An aspartate on a helix of the target, a lipoprotein from Arthrobacter, placed a negative charge at the rim of a largely hydrophobic site between that helix and a neighbouring strand. The binder was a nanobody (VHH). All structures and binding effects described here were computed, and none was measured.

Target sequence (possibly one domain of the protein): MDPAGPPAEGGVFVALVSDYGKTMATLRTGMTSGAECPEKLPFMVYDTEPVPALAQGGEAPRFVYEGRTDPAASDPSRAMTFGYGITSEPEPFGDTACPISHFFTWPPNRAMFSGVYDPFDTTPGAPKNVDTPEVYMDTTEYKDVKQAIMSLRPAGK

Starting nanobody: QVKLEESGGGSVQAGGSLRLSCAASGHFISTAEYGWFRQVPGKEREGVARITVGKDKTWYADSVRDRFTISQDNAKNTVYLQMNSLKLEDTAIYYCTLEATFRLRFRIIIQVWGQGTQVTVSS

The two are predicted to dock like this:
């Protein structure tokens, strides 16, 4: 489980944990800081879908499953990072994008509901023969975590 | 929606005592465990004590064992942390938590956190 605590007073933390003990996604509310963009990186988008239930006075945020490449990585085979989550950030233009950030509007502040795909994950019980982001997208694990993330709804009141 | 409200923090001299309270409110409280955490600014937060809701099962960090006592009043949905023999190193922001675990497609762990209450121990 990711050790990051609540970032703001009265925040909620939720973890979705697989049967084999891996944290698949976490939700954190009450976030007052956003991601920074020190430089833009080559990117890919593998999956995206709007989340209309979270449109709170503006355009709906979207679920996105995406990657970034660090061109300065010393090991090219480990230059890529992959993540999925909900974002209110605008879709990127051109060939580069800011580092992966899955912050979205959750009044009165922001929230993060996200997870990571690690192609080098050796956790016992993890899906076998999954070594690319495209193959991971086809697993039941990915589909289940996407469905869980996309089920987020504002509470009544 | 569950809310947690801490009270009872403040300043005390070393060797003194304080009692923290945490009241839980909300319509649909699904609870398995109350907890107290503390954090010194710039350092990682530390679990202090936990108690299973409705039962006598407790856990304490080694640094507070035999000095702190967690207890609950289920009729009031309130958890307490009695802190005795306070030391300078107990100075921190103390947070109340409520953690529920249940299972659907994933094992779901929900933690609700209070706003924190400052405890300052002086010599």
């Amino acid at each position: 489980m990711d050790p990051a605590g609540p970032p703001a007073e009265g925040g909620v933390f939720v973890a979705l944990v697989s049967d084999y003990g891996k944290t698949m996604a976490t939700l954190r509310t009450g976030m007052t800081s956003g991601a920074e963009c020190p430089e833009k990186l080559p990117f890919m988008v593998y999956d995206t879908e709007p989340v209309p239930a979270l449109a709170q006075g503006g355009e709906a945020p979207r679920f996105v499953y995406e990657g970034r490449t660090d061109p300065a990585a010393s090991d090219p085979s480990r230059a890529m990072t992959f993540g999925y989550g909900i974002t209110s950030e605008p879709e990127p233009f051109g060939d580069t994008a800011c580092p992966i950030s899955h912050f979205f509007t959750w009044p009165p502040n922001r929230a993060m509901f996200s997870g990571v795909y690690d192609p080098f994950d050796t956790t016992p019980g993890a899906p076998k023969n999954v070594d690319t982001p495209e193959v991971y997208m086809d697993t039941t694990e990915y589909k289940d975590v996407k469905q869980a993330i996309m089920s987020l709804r504002p509470a009544g009141k | 929606q569950v809310k947690l409200e801490e009270s009872g923090g403040g300043s005390v001299q070393a060797g003194g005592s304080l009692r923290l309270s945490c009241a839980a409110s909300g319509h649909f409280i699904s609870t398995a465990e109350y907890g107290w955490f503390r954090q010194v600014p710039g350092k990682e937060r530390e679990g202090v004590a936990r108690i299973t809701v409705g039962k006598d099962k407790t856990w304490y960090a080694d640094s507070v064992r035999d000095r702190f006592t967690i207890s609950q009043d289920n009729a009031k949905n309130t958890v307490y942390l009695q802190m005795n023999s306070l030391k300078l190193e107990d100075t921190a922001i103390y947070y109340c938590t409520l953690e529920a675990t249940f299972r659907l497609r994933f094992r779901i762990i929900i933690q609700v956190w209070g706003q924190g209450t400052q405890v300052t121990v002086s010599s």

Numbering was sequential along each chain, with no antibody scheme applied. In the starting model, the binder's CDR3 ran alongside the target strand, with R107, I109 and Q111 making backbone hydrogen bonds to target V17, A15 and F13, respectively. Binder F106 nestled among target L16, V17, M24, D144, V145 and A148, while binder R105 formed a salt bridge with the rim aspartate, D144. Each mutant was built on, and compared with, the best design so far, called the reference.

## Mutant 1

G54D+I108V+I110V was predicted to improve binding and became the reference. Each valine, one carbon smaller than isoleucine, kept its predecessor's partner: target L16 for position 108 and target V14 for 110. Position 54, in CDR2, made no stable contact before or after. The contacts did not explain the gain, and no single substitution could be credited.

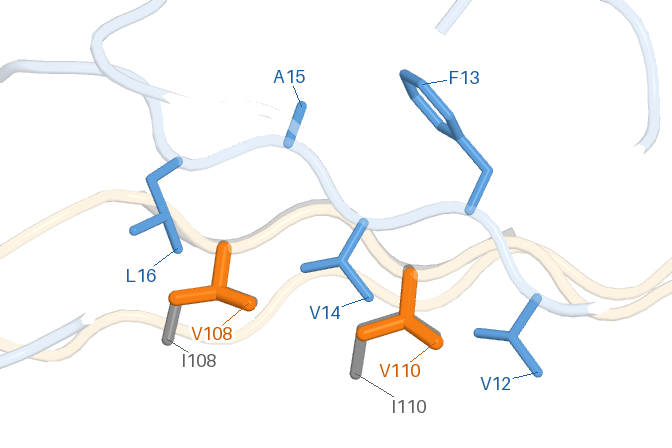
I108V and I110V beside target V12 to L16, with old side chains in gray, new ones in orange and target residues in blue. Only one of the repeated predictions is pictured each time, with dashes for its possible hydrogen bonds; the discussion ignores those that don't recur across predictions.

## Mutant 2

L104G was predicted to be advantageous and was carried forward. Neither residue at this CDR3 position steadily touched the target, and binder F37 lost its contact with target P3. Glycine permits backbone angles that leucine disfavors, so it may have eased the loop leading into R105 and F106, though the contacts offered no explanation.

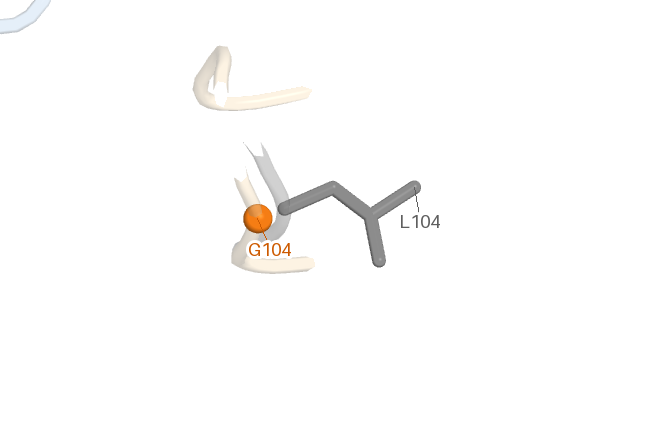
L104G, with no target residue near enough to draw.

## Mutant 3

R105H+I109V+V110I was predicted to impair binding and was discarded. Histidine, shorter than arginine and mostly neutral, only grazed target D144 and made no salt bridge. V109 kept the backbone bond to target A15 but lost target M1, while I110 still lay against target V14. The missing charge pair was a plausible cause, though it was not isolated.

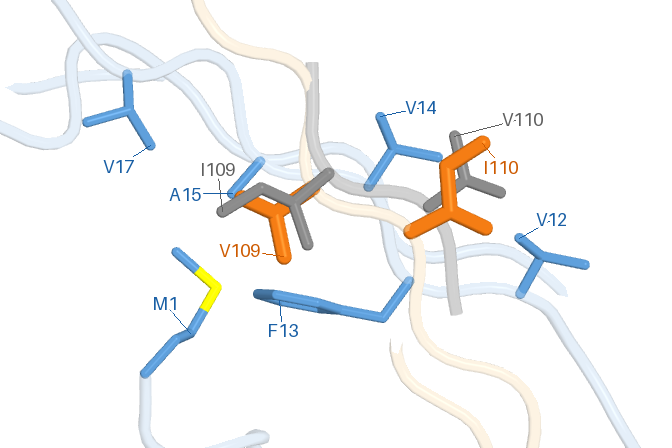
I109V and V110I with target M1, V14, A15 and their neighbours.

## Mutant 4

K55T+K57S+V108I was predicted to be tolerated, and the reference stayed. The two CDR2 positions had no stable target contact in either form. Isoleucine at 108 met target L16 just as valine had, suggesting that the extra carbon mattered little.

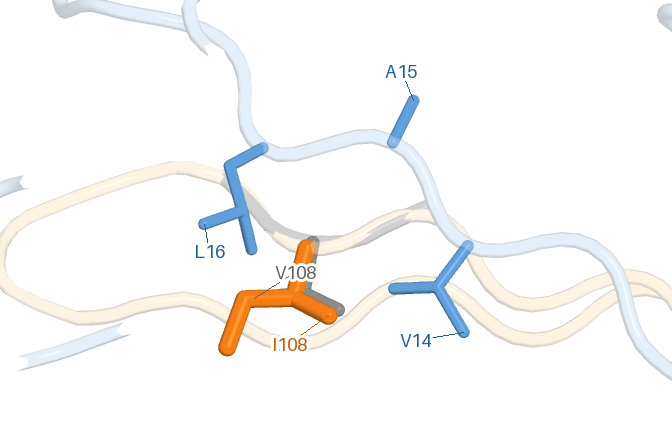
V108I beside target V14, A15 and L16.

## Mutant 5

R105E+R107Y+Q111F was predicted to be damaging and was not kept. Glutamate replaced the salt bridge with a negative charge close to target D144. Both aromatic residues preserved their backbone bonds: Y107 rested on target D19 instead of V17, and F111 reached target M1 and P3 as well as F13. Charge repulsion may have outweighed that added packing.

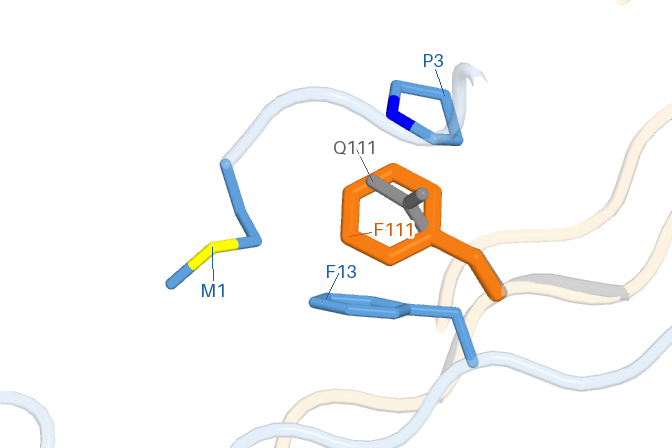
Q111F with target M1, P3 and F13.

## Mutant 6

R105P+R107N+I109P was predicted to impair binding severely and was dropped. The binder could not be placed reliably, so its new contacts were unknown. Proline lacks the amide hydrogen used in strand pairing and probably disrupted the pairing of 109 with target A15. At 105, it also removed the charge that had faced target D144.

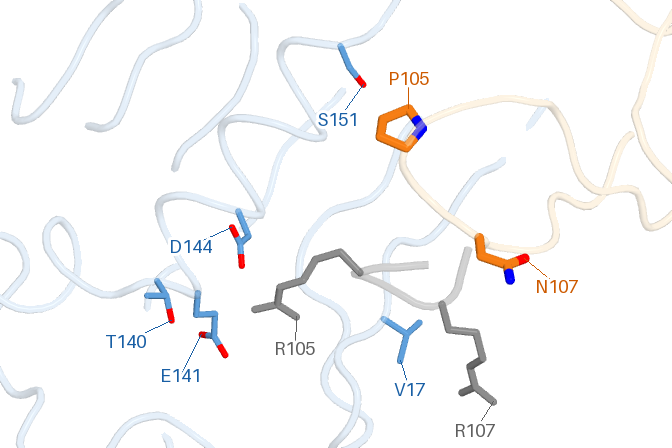
R105P and R107N, overlaid on the reference pose, near target V17, E141 and D144.

## Mutant 7

R105N+F106W+R107E was predicted to be highly damaging, leaving the reference in place. No trustworthy arrangement of the complex emerged. Tryptophan may have been too bulky for the pocket that held F106, but the mutant also removed two arginines and added an acid near an acidic part of the target.

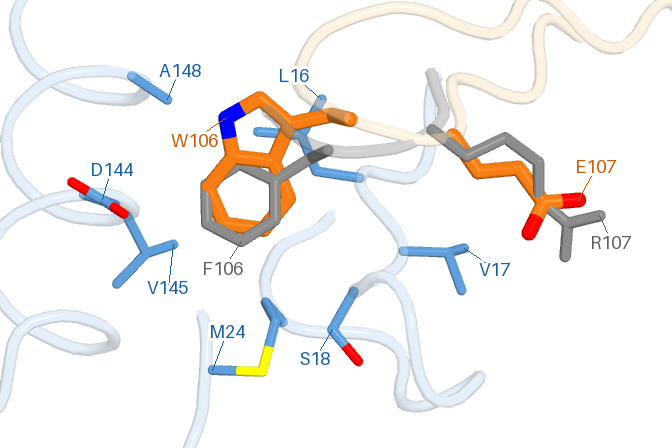
F106W and R107E with target residues including L16, V17, M24 and D144.

## Mutant 8

R105L+F106Y+Q111D was predicted to impair binding greatly and was set aside. The modelled complex was too uncertain to interpret. Tyrosine may have pushed a hydroxyl into the mostly nonpolar pocket, leucine could not form a salt bridge with target D144, and aspartate seemed a poor partner for the ring of target F13.

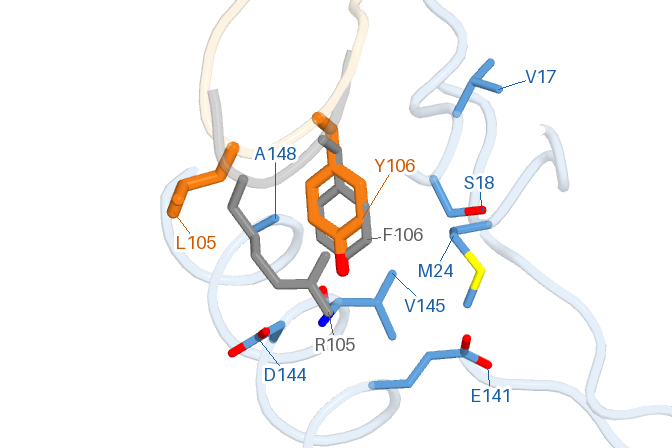
F106Y and R105L near target V17, M24, D144 and V145.

## Mutant 9

D54S+R105K+V108I was predicted to leave binding about the same, so it was not adopted. Lysine kept both the packing and the salt bridge with target D144, suggesting that a positive charge on a long side chain mattered more than arginine itself. I108 still touched target L16, and position 54 remained without a steady partner.

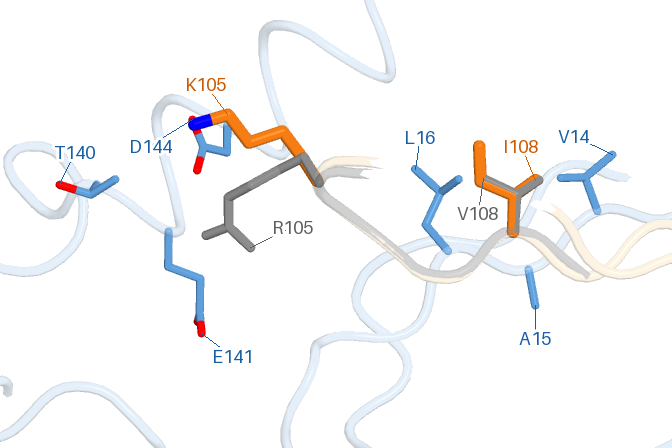
R105K and V108I with target L16, E141, D144 and nearby residues.

## Mutant 10

F106Q+I109V+V112T was predicted to be severely damaging and was rejected. It yielded no dependable binding geometry, even though R105 was intact. Exchanging the enclosed ring of F106 for a polar amide was the likeliest cause. Still, I109V altered a residue that had touched target M1, and V112T one that had brushed target G11 and V12.

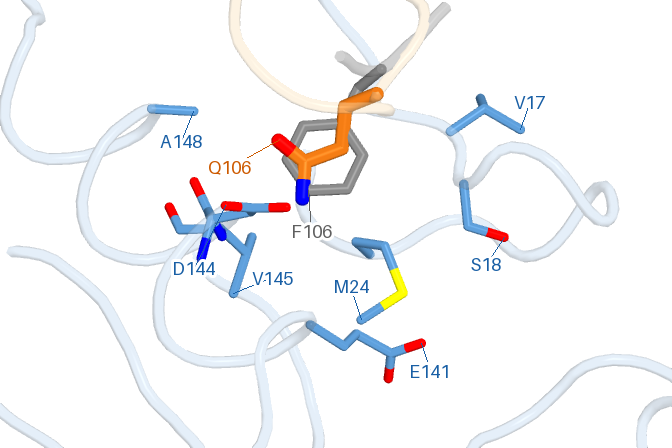
F106Q with target V17, M24, D144, V145 and A148.

## Mutant 11

V108K+V110L+Q111L was predicted to be neutral, and the reference was retained. K108 lay across target V14 and L16, presumably using the hydrocarbon part of its side chain, whereas L110 only skimmed target V12, F13 and V14. L111 preserved the backbone bond and packing with target F13. Binder F106 and I109 gained contacts with target S18 and V17, respectively, so small gains and losses may have cancelled.

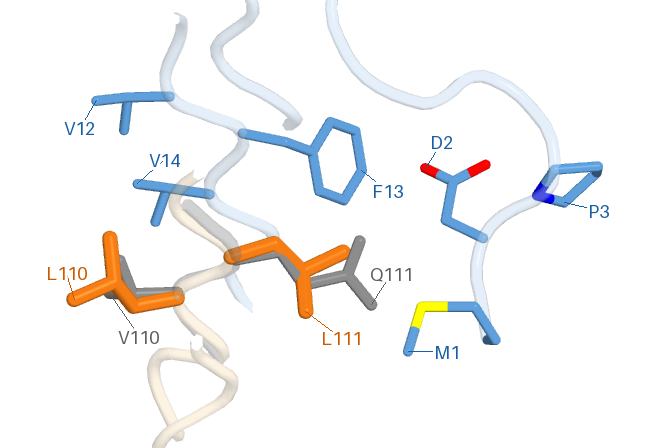
V110L and Q111L near target P3, V12, F13 and V14.

## Mutant 12

On its own, R107M was predicted to be tolerated, without displacing the reference. Methionine maintained the backbone bond and packing with target V17, and binder Q111 picked up target P3. The charge at 107 therefore appeared dispensable, as one might expect beside a valine.

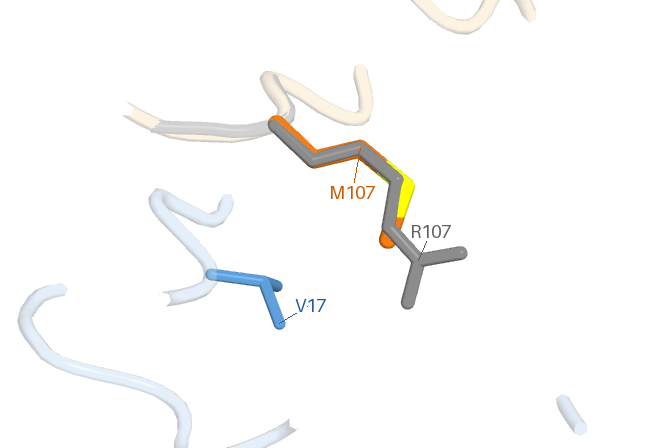
R107M beside target V17.

## Mutant 13

V108T was predicted to make little difference and was not carried forward. Threonine has nearly the shape of valine and likewise rested on target L16, while binder W113 gained a contact with target P7. That a hydroxyl was accepted here, as lysine had been, suggested a partly exposed position.

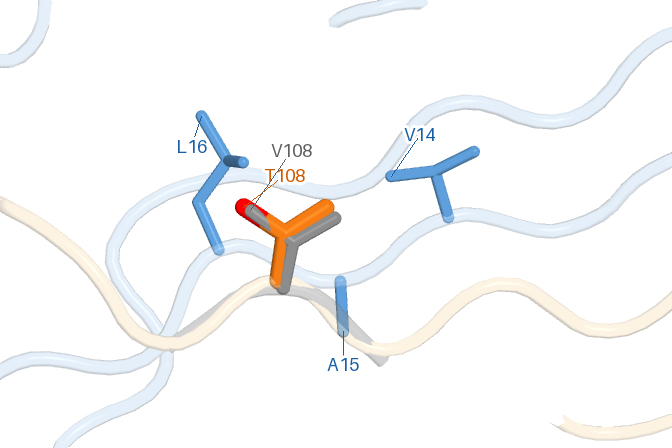
V108T next to target V14, A15 and L16.

## Mutant 14

Y34M+V53L+K57N was predicted to improve binding, making it the new reference. None of these CDR1 and CDR2 positions held a stable target contact before or after. Elsewhere, binder F37 regained target P3, and binder Q111 formed a hydrogen bond to the backbone of target A4. The benefit may have come indirectly, through a better fit of the target's N-terminal segment, and could not be assigned to one substitution.

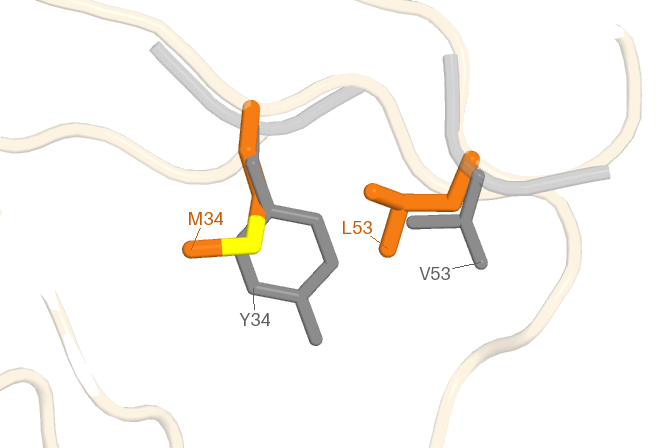
Y34M and V53L, with no target residue within drawing range.

## Mutant 15

E33K+R105I+I109L was predicted to be damaging and was discarded. Isoleucine still touched target D144 but could not pair with its charge, again pointing to the salt bridge. L109 kept its backbone bond and added packing against target A15 and V17, while binder Q111 lost its bond to target A4. Position 33 had no steady contact either way.

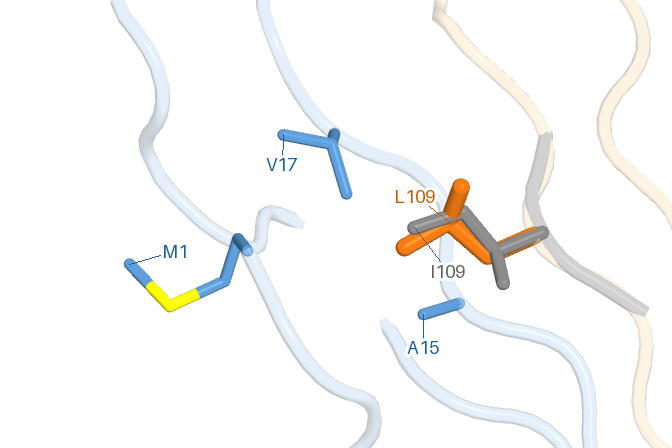
I109L with target M1, A15 and V17.

## Mutant 16

E33Y+I109P+V112T was predicted to impair binding sharply and was not kept. No reliable complex was obtained, despite the presence of R105 and F106. In the reference, E33 had no steady contact and V112 only marginal ones, so the best guess was that proline broke the strand pairing at target A15.

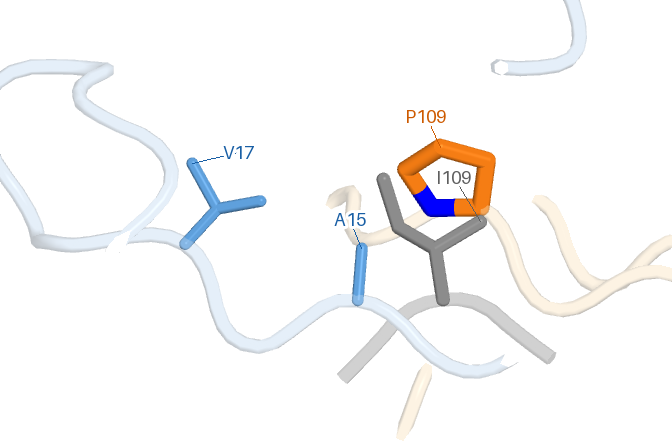
I109P, superimposed on the reference pose, beside target A15 and V17.

## Mutant 17

R50M+F106V+I109D was predicted to be very damaging, and the reference stood. Valine reached only target L16 and D144, apparently leaving much of the pocket empty. D109 kept the backbone bond to target A15 but put a charge beside a nonpolar strand, and M50 lost a faint contact with target M1. The binder also shifted: its F37 left target P3, and its Q111 lost the bond to target A4 while meeting M1.

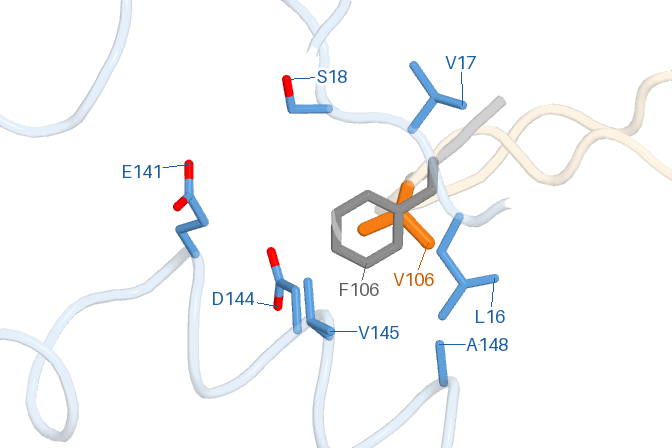
F106V with target L16, V17, D144, V145 and A148.

## The resulting design

The best design overall was mutant 14, which carried Y34M+V53L+G54D+K57N+L104G+I108V+I110V relative to the start. It was predicted to bind far better than the starting nanobody, with moderate confidence in the modelled interface.

Final sequence: QVKLEESGGGSVQAGGSLRLSCAASGHFISTAEMGWFRQVPGKEREGVARITLDKDNTWYADSVRDRFTISQDNAKNTVYLQMNSLKLEDTAIYYCTLEATFRGRFRVIVQVWGQGTQVTVSS

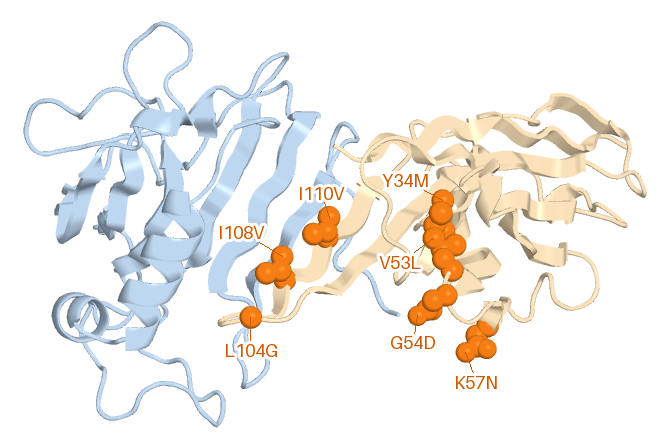
The whole final complex, with the target in pale blue, the binder in pale orange and side chains that differ from the start as orange spheres.

## What the predictions favored

The predictions favored a CDR3 that paired with the target strand through the backbones of binder positions 107, 109 and 111. They also favored phenylalanine at 106, filling the pocket between strand and helix, and arginine or lysine at 105, opposite target D144. Binder framework residues F37, R45 and W113 added packing against the target's N-terminal prolines.

Side chains along the paired strand had more latitude. Binder position 107 accepted arginine or methionine, 108 valine, isoleucine, threonine or lysine, and 111 glutamine or leucine. Isoleucine at 109 and valine at 110 completed the best design. Every predicted gain included a substitution with no steady target contact, so such positions were also worth varying.

The changes to avoid were proline within the paired strand, a neutral or acidic residue at 105, and a smaller, larger or more polar replacement for F106, although each of these warnings was inferred from mutants carrying several substitutions.